Mutating a minibinder against a DUF806 family protein

The target is a DUF806 family protein from Limosilactobacillus gastricus.

Target sequence: MTPTAYIVGMLTDNAESLGIEESNICAFMIDDDLIDHGKPIVVVSENAAGSHDYGNNNILGTLRRIQIEFYYPRDFDGDMELIESRVKGLLHDNNIRCYSDAGHILAPDNLNITNTLHFNYMKYERN

Starting binder sequence: NHRRRKIEERFERSQEELREVLEEVKKSGDKILERVLEQFTKIPVEQARKISEERIEQMREFLREELKEFPHLQEEAEQFLKDVREISRQ

A model of the two together, with the target as the first chain:
């Protein structure tokens, strides 16, 4: 299972408790047909470095890296940090560690507030 | 531009063929693959033009890995990604 499929599945299974609309969870890019622009949009993708395979005495683990982009309406009245904290907590409970949090900025086109989180985990070949 | 329009029509056709892949995947019960494939079948041309080469390669690796259990569908998936790449070069 690719990192993107793994994380999308995890977020989808927990969407209600995270405070995220399930149809607003996207892979690779925003899907304008499915999303509700009035709610947080969550886009899961991979980092280029997440496909490294390192052999040593033991070929059992591959470091996987993913990113999660959040897009909020400019006038979003919910708690962005709470949503993101819940996502971090869910992933942490599954040994997926946040290693970068970009911080909230206004997107270049002034339509959304955005943040990007980066995570990594070890995938073991013989699960 | 006639060439640009032909590339766009080919992309739209490969999205239609990808919908056939989606219908077969629906039978498997793989909900995540189903959702991502449905997303891909609906990408507007304007959005496809903006997809980076790095992201296209991620999408290609995703389809190749997640369709491993459907080897007879791989050709349609590969053709779709080729057509995305052609659009993105415009």
């Amino acid at each position: 299972m690719t990192p993107t499929a793994y994380i999308v599945g995890m977020l989808t299974d927990n969407a209600e408790s995270l405070g995220i609309e399930e149809s607003n969870i996207c892979a690779f890019m925003i899907d304008d047909d499915l999303i509700d622009h009035g709610k947080p949009i969550v886009v899961v993708s991979e980092n280029a470095a997440g496909s490294h395979d390192y052999g040593n005495n033991n070929i059992l683990g591959t470091l996987r890296r993913i990113q999660i982009e959040f897009y909020y309406p400019r006038d979003f009245d919910g708690d962005m940090e709470l949503i993101e904290s819940r996502v971090k907590g869910l992933l942490h409970d599954n040994n997926i560690r946040c290693y970068s949090d970009a911080g909230h900025i206004l997107a270049p086109d002034n339509l959304n507030i955005t943040n990007t989180l980066h995570f990594n985990y070890m995938k073991y070949e013989r699960n | 531009n006639h060439r640009r329009r032909k590339i766009e029509e080919r992309f739209e056709r490969s999205q239609e063929e990808l919908r056939e892949v989606l219908e077969e995947v629906k039978k498997s019960g793989d909900k995540i693959l189903e959702r991502v494939l449905e997303q891909f079948t609906k990408i507007p041309v304007e959005q496809a033009r903006k997809i980076s080469e790095e992201r296209i390669e991620q999408m290609r690796e995703f389809l190749r890995e997640e369709l491993k259990e459907f080897p007879h569908l791989q050709e349609e998936a590969e053709q779709f990604l080729k057509d995305v790449r052609e659009i993105s070069r415009q």

Every structure and binding effect described here is computed rather than measured.

What happens when the starting binder, the first template, receives I to E at position 32, K to F at position 42 and E to M at position 61? The trio is predicted to destabilize the complex and is dropped. Binder I32 packs against target A5, V8 and G9, while binder K42 and E61 only graze the target. The mutant cannot be placed reliably. A charge on that nonpolar patch is a plausible cause, but this trial cannot separate the mutations.

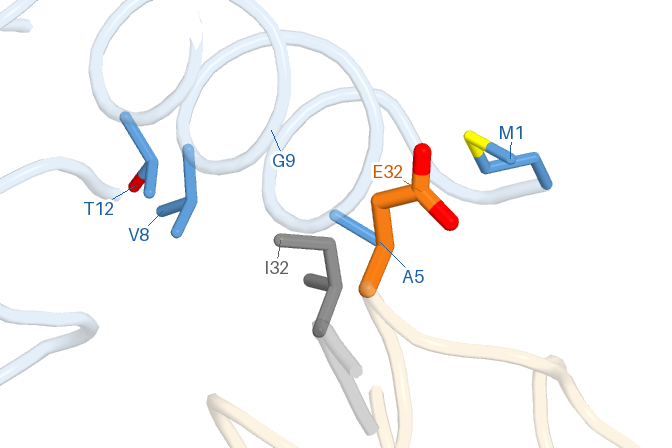
I to E at binder position 32 near target A5, V8 and G9, with the old side chain gray, the new one orange and target residues blue. Throughout, dashed lines are the polar contacts of just the one model drawn; the description keeps to bonds found in a majority of the models.

How does I to L at position 43 compare with the template? Predicted binding is about the same, so I43 stays. Both side chains rest on target M29 from a binder loop, suggesting that either branched, nonpolar shape suits it.

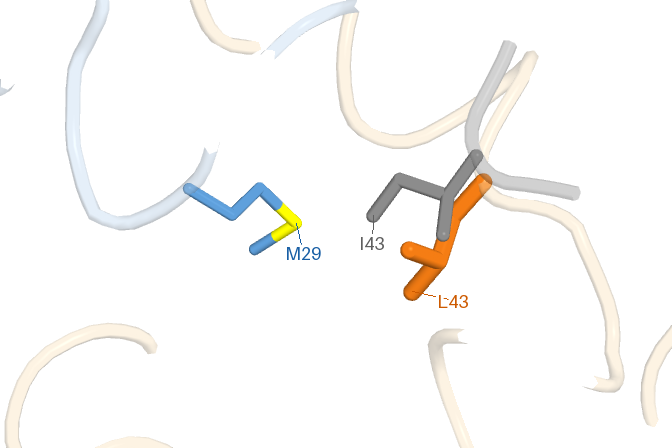
I to L at binder position 43, beside target M29.

What does E to D at position 54 do? It is computed to be favorable and enters the template. Binder E54, in helix 4, only brushes target A48, and the shorter D54 makes no lasting contact. Binder E66 also stops packing against target T2. These contacts do not explain the gain.

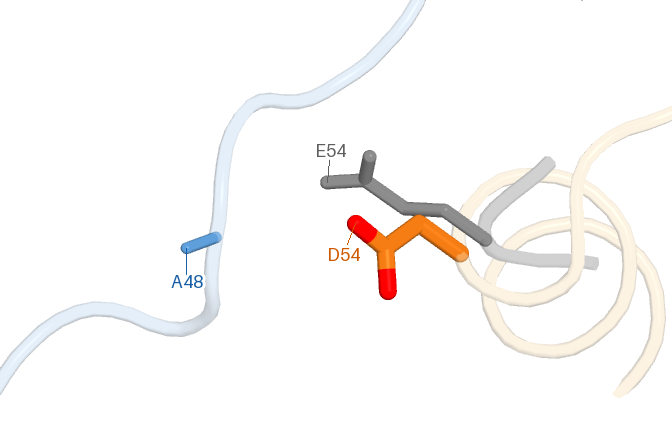
E to D at binder position 54, near target A48.

What follows from R to A at position 55, E to P at position 65 and E to D at position 66? The mutant is predicted to bind far more weakly and is discarded. In the template, binder R55 lies against target F28 and hydrogen-bonds to its backbone and to target S45, while binder E65 and E66 hold target M1 and T2. No dependable binding arrangement emerges for the mutant. Alanine removes bulk, proline tends to break helices and aspartate shortens reach, so any of them could contribute.

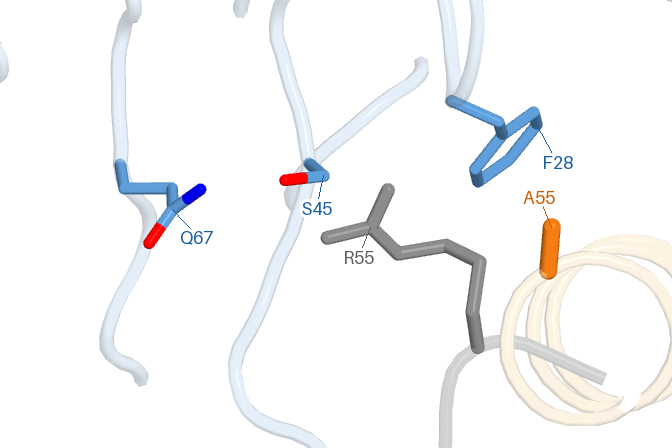
R to A at binder position 55, with target F28, S45 and Q67.

How does the binder fare with I to K at position 43? This is expected to hurt badly, and the template keeps I43. The isoleucine covers target M29, whereas the lysine variant has no trustworthy placement. Since leucine is tolerated, the likely problem is a charged group where the methionine needs a nonpolar partner.

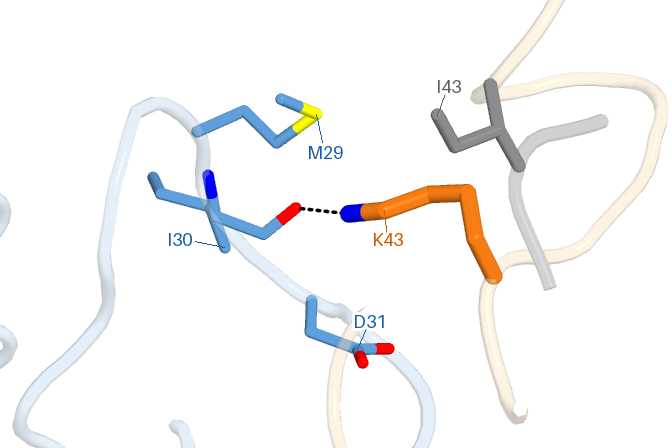
K replacing I at binder position 43, near target M29, I30 and D31.

What is the effect of R to M at position 55? It is predicted to stabilize the complex and is carried forward. Binder M55 gives up the arginine's hydrogen bonds to target S45 and the F28 backbone but still packs against F28, and binder E66 gains contact with target M1. A long, uncharged side chain may suit the aromatic ring better, avoiding the cost of partly burying a charge.

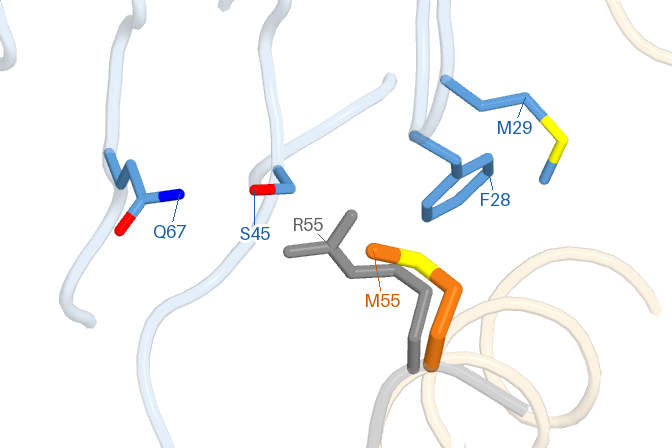
R to M at binder position 55, with target F28, M29, S45 and Q67.

What comes of F to W at position 40, I to F at position 43 and F to D at position 62? Together they are computed to be strongly unfavorable, and none is kept. In the template, binder F40 and F62 both meet target F28, F62 also touches target A5, and binder I43 covers target M29. The mutant's position on the target is uncertain. Aspartate would put a charge into this nonpolar cluster and the larger rings might crowd it, but their separate effects are unknown.

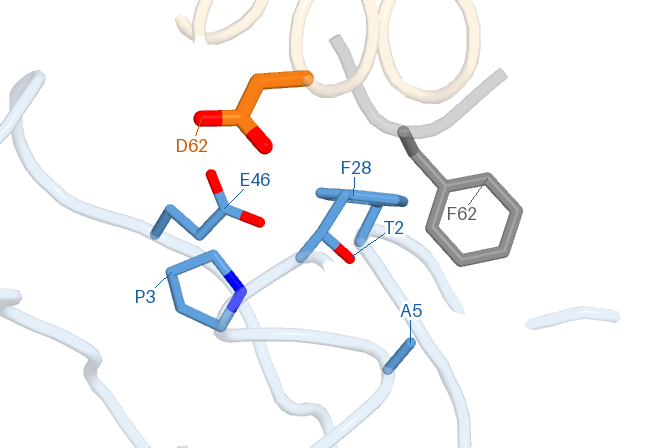
F to D at binder position 62, near target A5, F28 and E46.

How does R to H at position 35 affect the complex? The variant is predicted to bind more weakly, so the template stands. Binder H35, in helix 2, keeps the hydrogen bond to the backbone of target I25 but loses the one to target T12. Binder I32 also loses contact with target V8, and binder E66 with target M1. New packing of binder E38 and K42 against target L34 apparently does not compensate in this template.

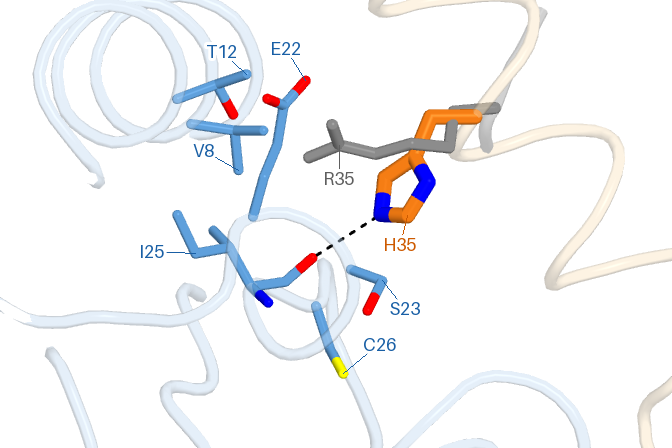
R to H at binder position 35, with target T12, E22 and I25.

What about Q to E at position 47? The mutation is expected to hurt and is set aside. Binder Q47, in helix 3, leans on target M29, whereas E47 has no persistent partner. The shapes are similar, so the new charge may be responsible, perhaps because target D31, D32 and D33 make the neighborhood acidic.

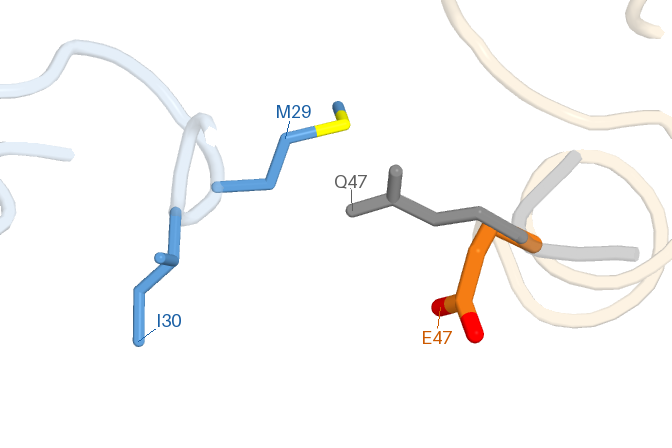
Q to E at binder position 47, beside target M29 and I30.

Where do R to A at position 35, I to R at position 51 and Q to F at position 58 lead? They are predicted to destabilize the complex severely, leaving the template unchanged. Binder R35 hydrogen-bonds to target T12 and I25, and binder I51 touches target M29. Binder Q58 packs against target F28 and E46 and bonds to the E46 backbone. The mutant yields no reliable complex. Lost hydrogen bonds and a charge beside M29 are both possible causes.

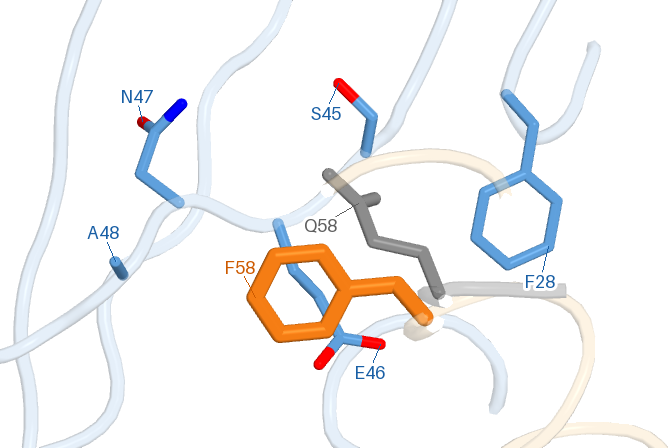
Q to F at binder position 58, near target F28, S45 and E46.

What does K to E at position 82 change? The effect is computed to be roughly neutral, and K82 stays. Neither residue, in binder helix 5, keeps contact with the target, which probably explains why reversing the charge matters so little.

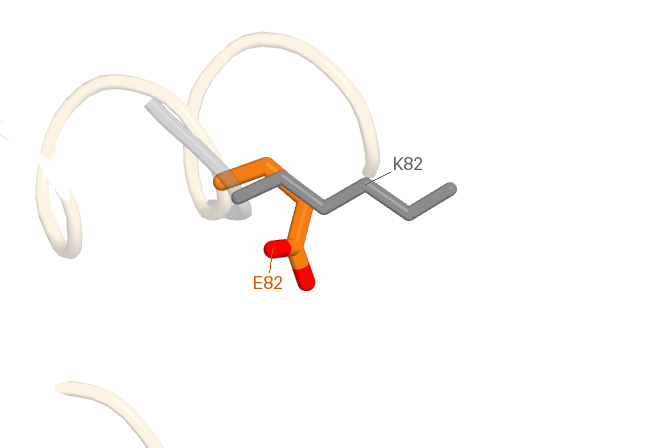
K to E at binder position 82, with no target residue close enough to draw.

What results from D to N at position 30, I to T at position 32 and R to H at position 35? This design is predicted to bind more tightly and becomes the template. Binder loop residue 30 has no regular target partner before or after, and T32 covers target A5, V8 and G9 as I32 did. Binder H35 trades the hydrogen bond to target T12 for packing against T12 and E22, still bonding to the I25 backbone. Binder Q39 gains contact with target C26 and L34, and binder K42 with L34, while binder V36 loses target F28. Histidine alone was unfavorable in the same template, so N30, T32 or both make the difference, perhaps by letting helix 2 settle differently.

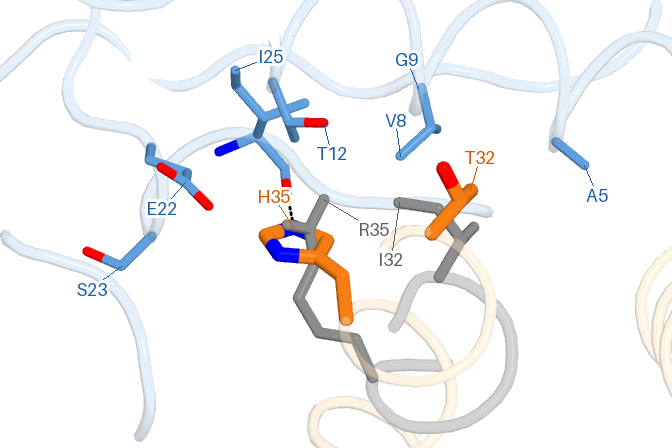
R to H at binder position 35 and I to T at position 32, with target A5, V8, G9, T12, E22 and I25.

How do Q to R at position 39, I to F at position 43 and M to F at position 55 fare? The set is expected to hurt greatly and is not adopted. Binder Q39 fits against target C26 and L34 and hydrogen-bonds to the backbone of target A27. Binder I43 meets target M29, and binder M55 meets target F28 and S45. No bound arrangement of the mutant is convincing. All three replacements are bulkier, so crowding is possible, though none can be singled out.

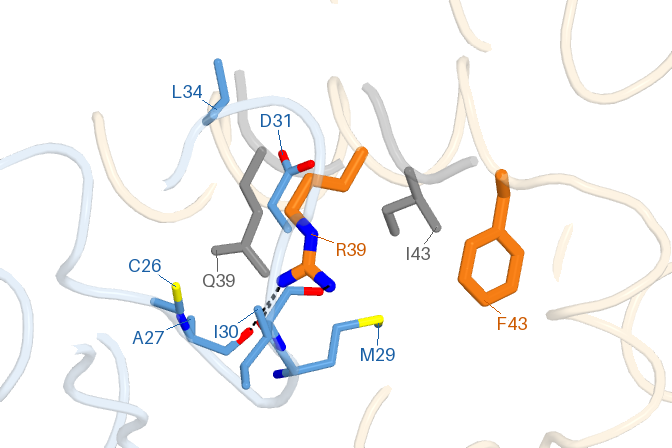
Q to R at binder position 39 and I to F at position 43, near target C26, A27, M29 and L34.

What is the outcome of H to Y at position 35? It is computed to be unfavorable, so H35 remains. Binder Y35 keeps the contact with target T12 and the bond to the I25 backbone, adds packing against target V8 and I25, and bonds to the backbone of target E22 instead of packing against that residue. The contacts do not account for the decline, a reminder that touching more of the target need not help.

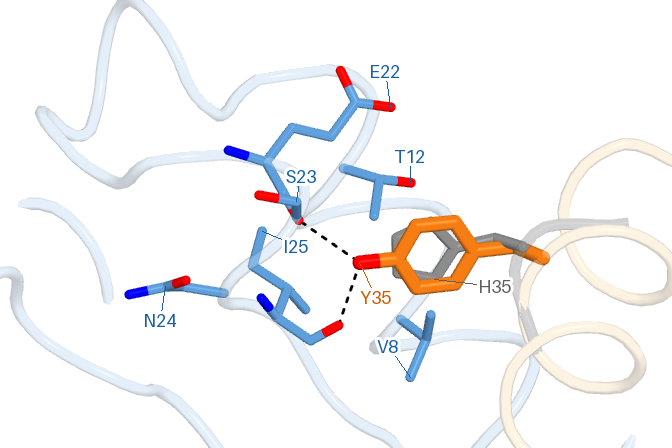
H to Y at binder position 35, with target V8, T12, E22 and I25.

What happens with E to K at position 20 and K to R at position 50? The pair is predicted to stabilize the complex and joins the template. Binder position 20, in helix 1, has no steady partner either way. Binder K50 also had none, but R50 forms a salt bridge with target D32. Meanwhile, binder Q39 and K42 let go of target L34, and binder Q47 loses a hydrogen bond to the backbone of target D32. The salt bridge is a plausible benefit, though added positive charge from K20 could also matter against this acidic target.

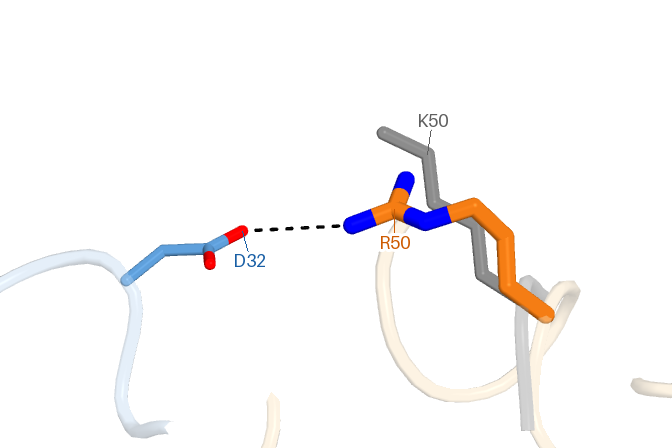
K to R at binder position 50, with target D32.

What do H to R at position 35, Q to L at position 39 and Q to K at position 58 do? The mutant is predicted to bind much more weakly, and the template is retained. Binder H35 bonds to the backbone of target I25, binder Q39 to that of target A27 and M29, and binder Q58 to that of target E46. The mutant cannot be positioned with confidence. Leucine's side chain cannot hydrogen-bond and lysine's can only donate, which may matter, but neither is tested alone.

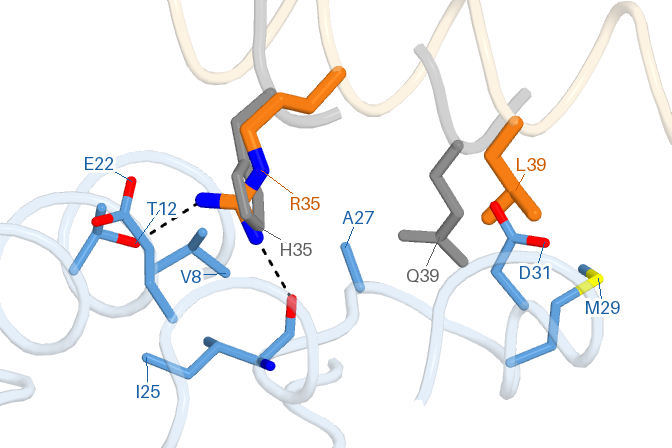
H to R at binder position 35 and Q to L at position 39, near target T12, I25, A27 and M29.

The best design overall carries K20, N30, T32, H35, R50, D54 and M55. It is predicted to bind far more tightly than the starting binder, with a confidently modelled interface.

Final binder sequence: NHRRRKIEERFERSQEELRKVLEEVKKSGNKTLEHVLEQFTKIPVEQARRISEDMIEQMREFLREELKEFPHLQEEAEQFLKDVREISRQ

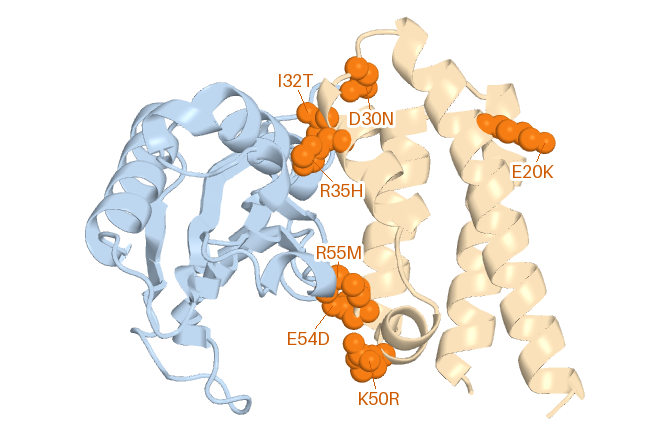
The whole final complex, with the target pale blue, the binder pale orange and side chains that differ from the start as orange spheres.

The predictions favor a nonpolar center around target F28 and M29, supplied by binder F40, I43, I51, M55, M59 and F62. Position 43 accepts isoleucine or leucine, and position 55 prefers methionine to arginine. Around that center, the best model uses polar side chains at binder H35, Q39, Q47 and Q58 to bond to the target backbone. Binder T32 covers target A5, V8 and G9, binder R50 pairs with target D32, and binder E65 and E66 hold the target's N terminus. Histidine at binder position 35 is favored only in company with N30 and T32, and tyrosine does worse there. The predictions argue against charges beside target M29, as with binder K43 or E47, and against replacing several central contact residues at once.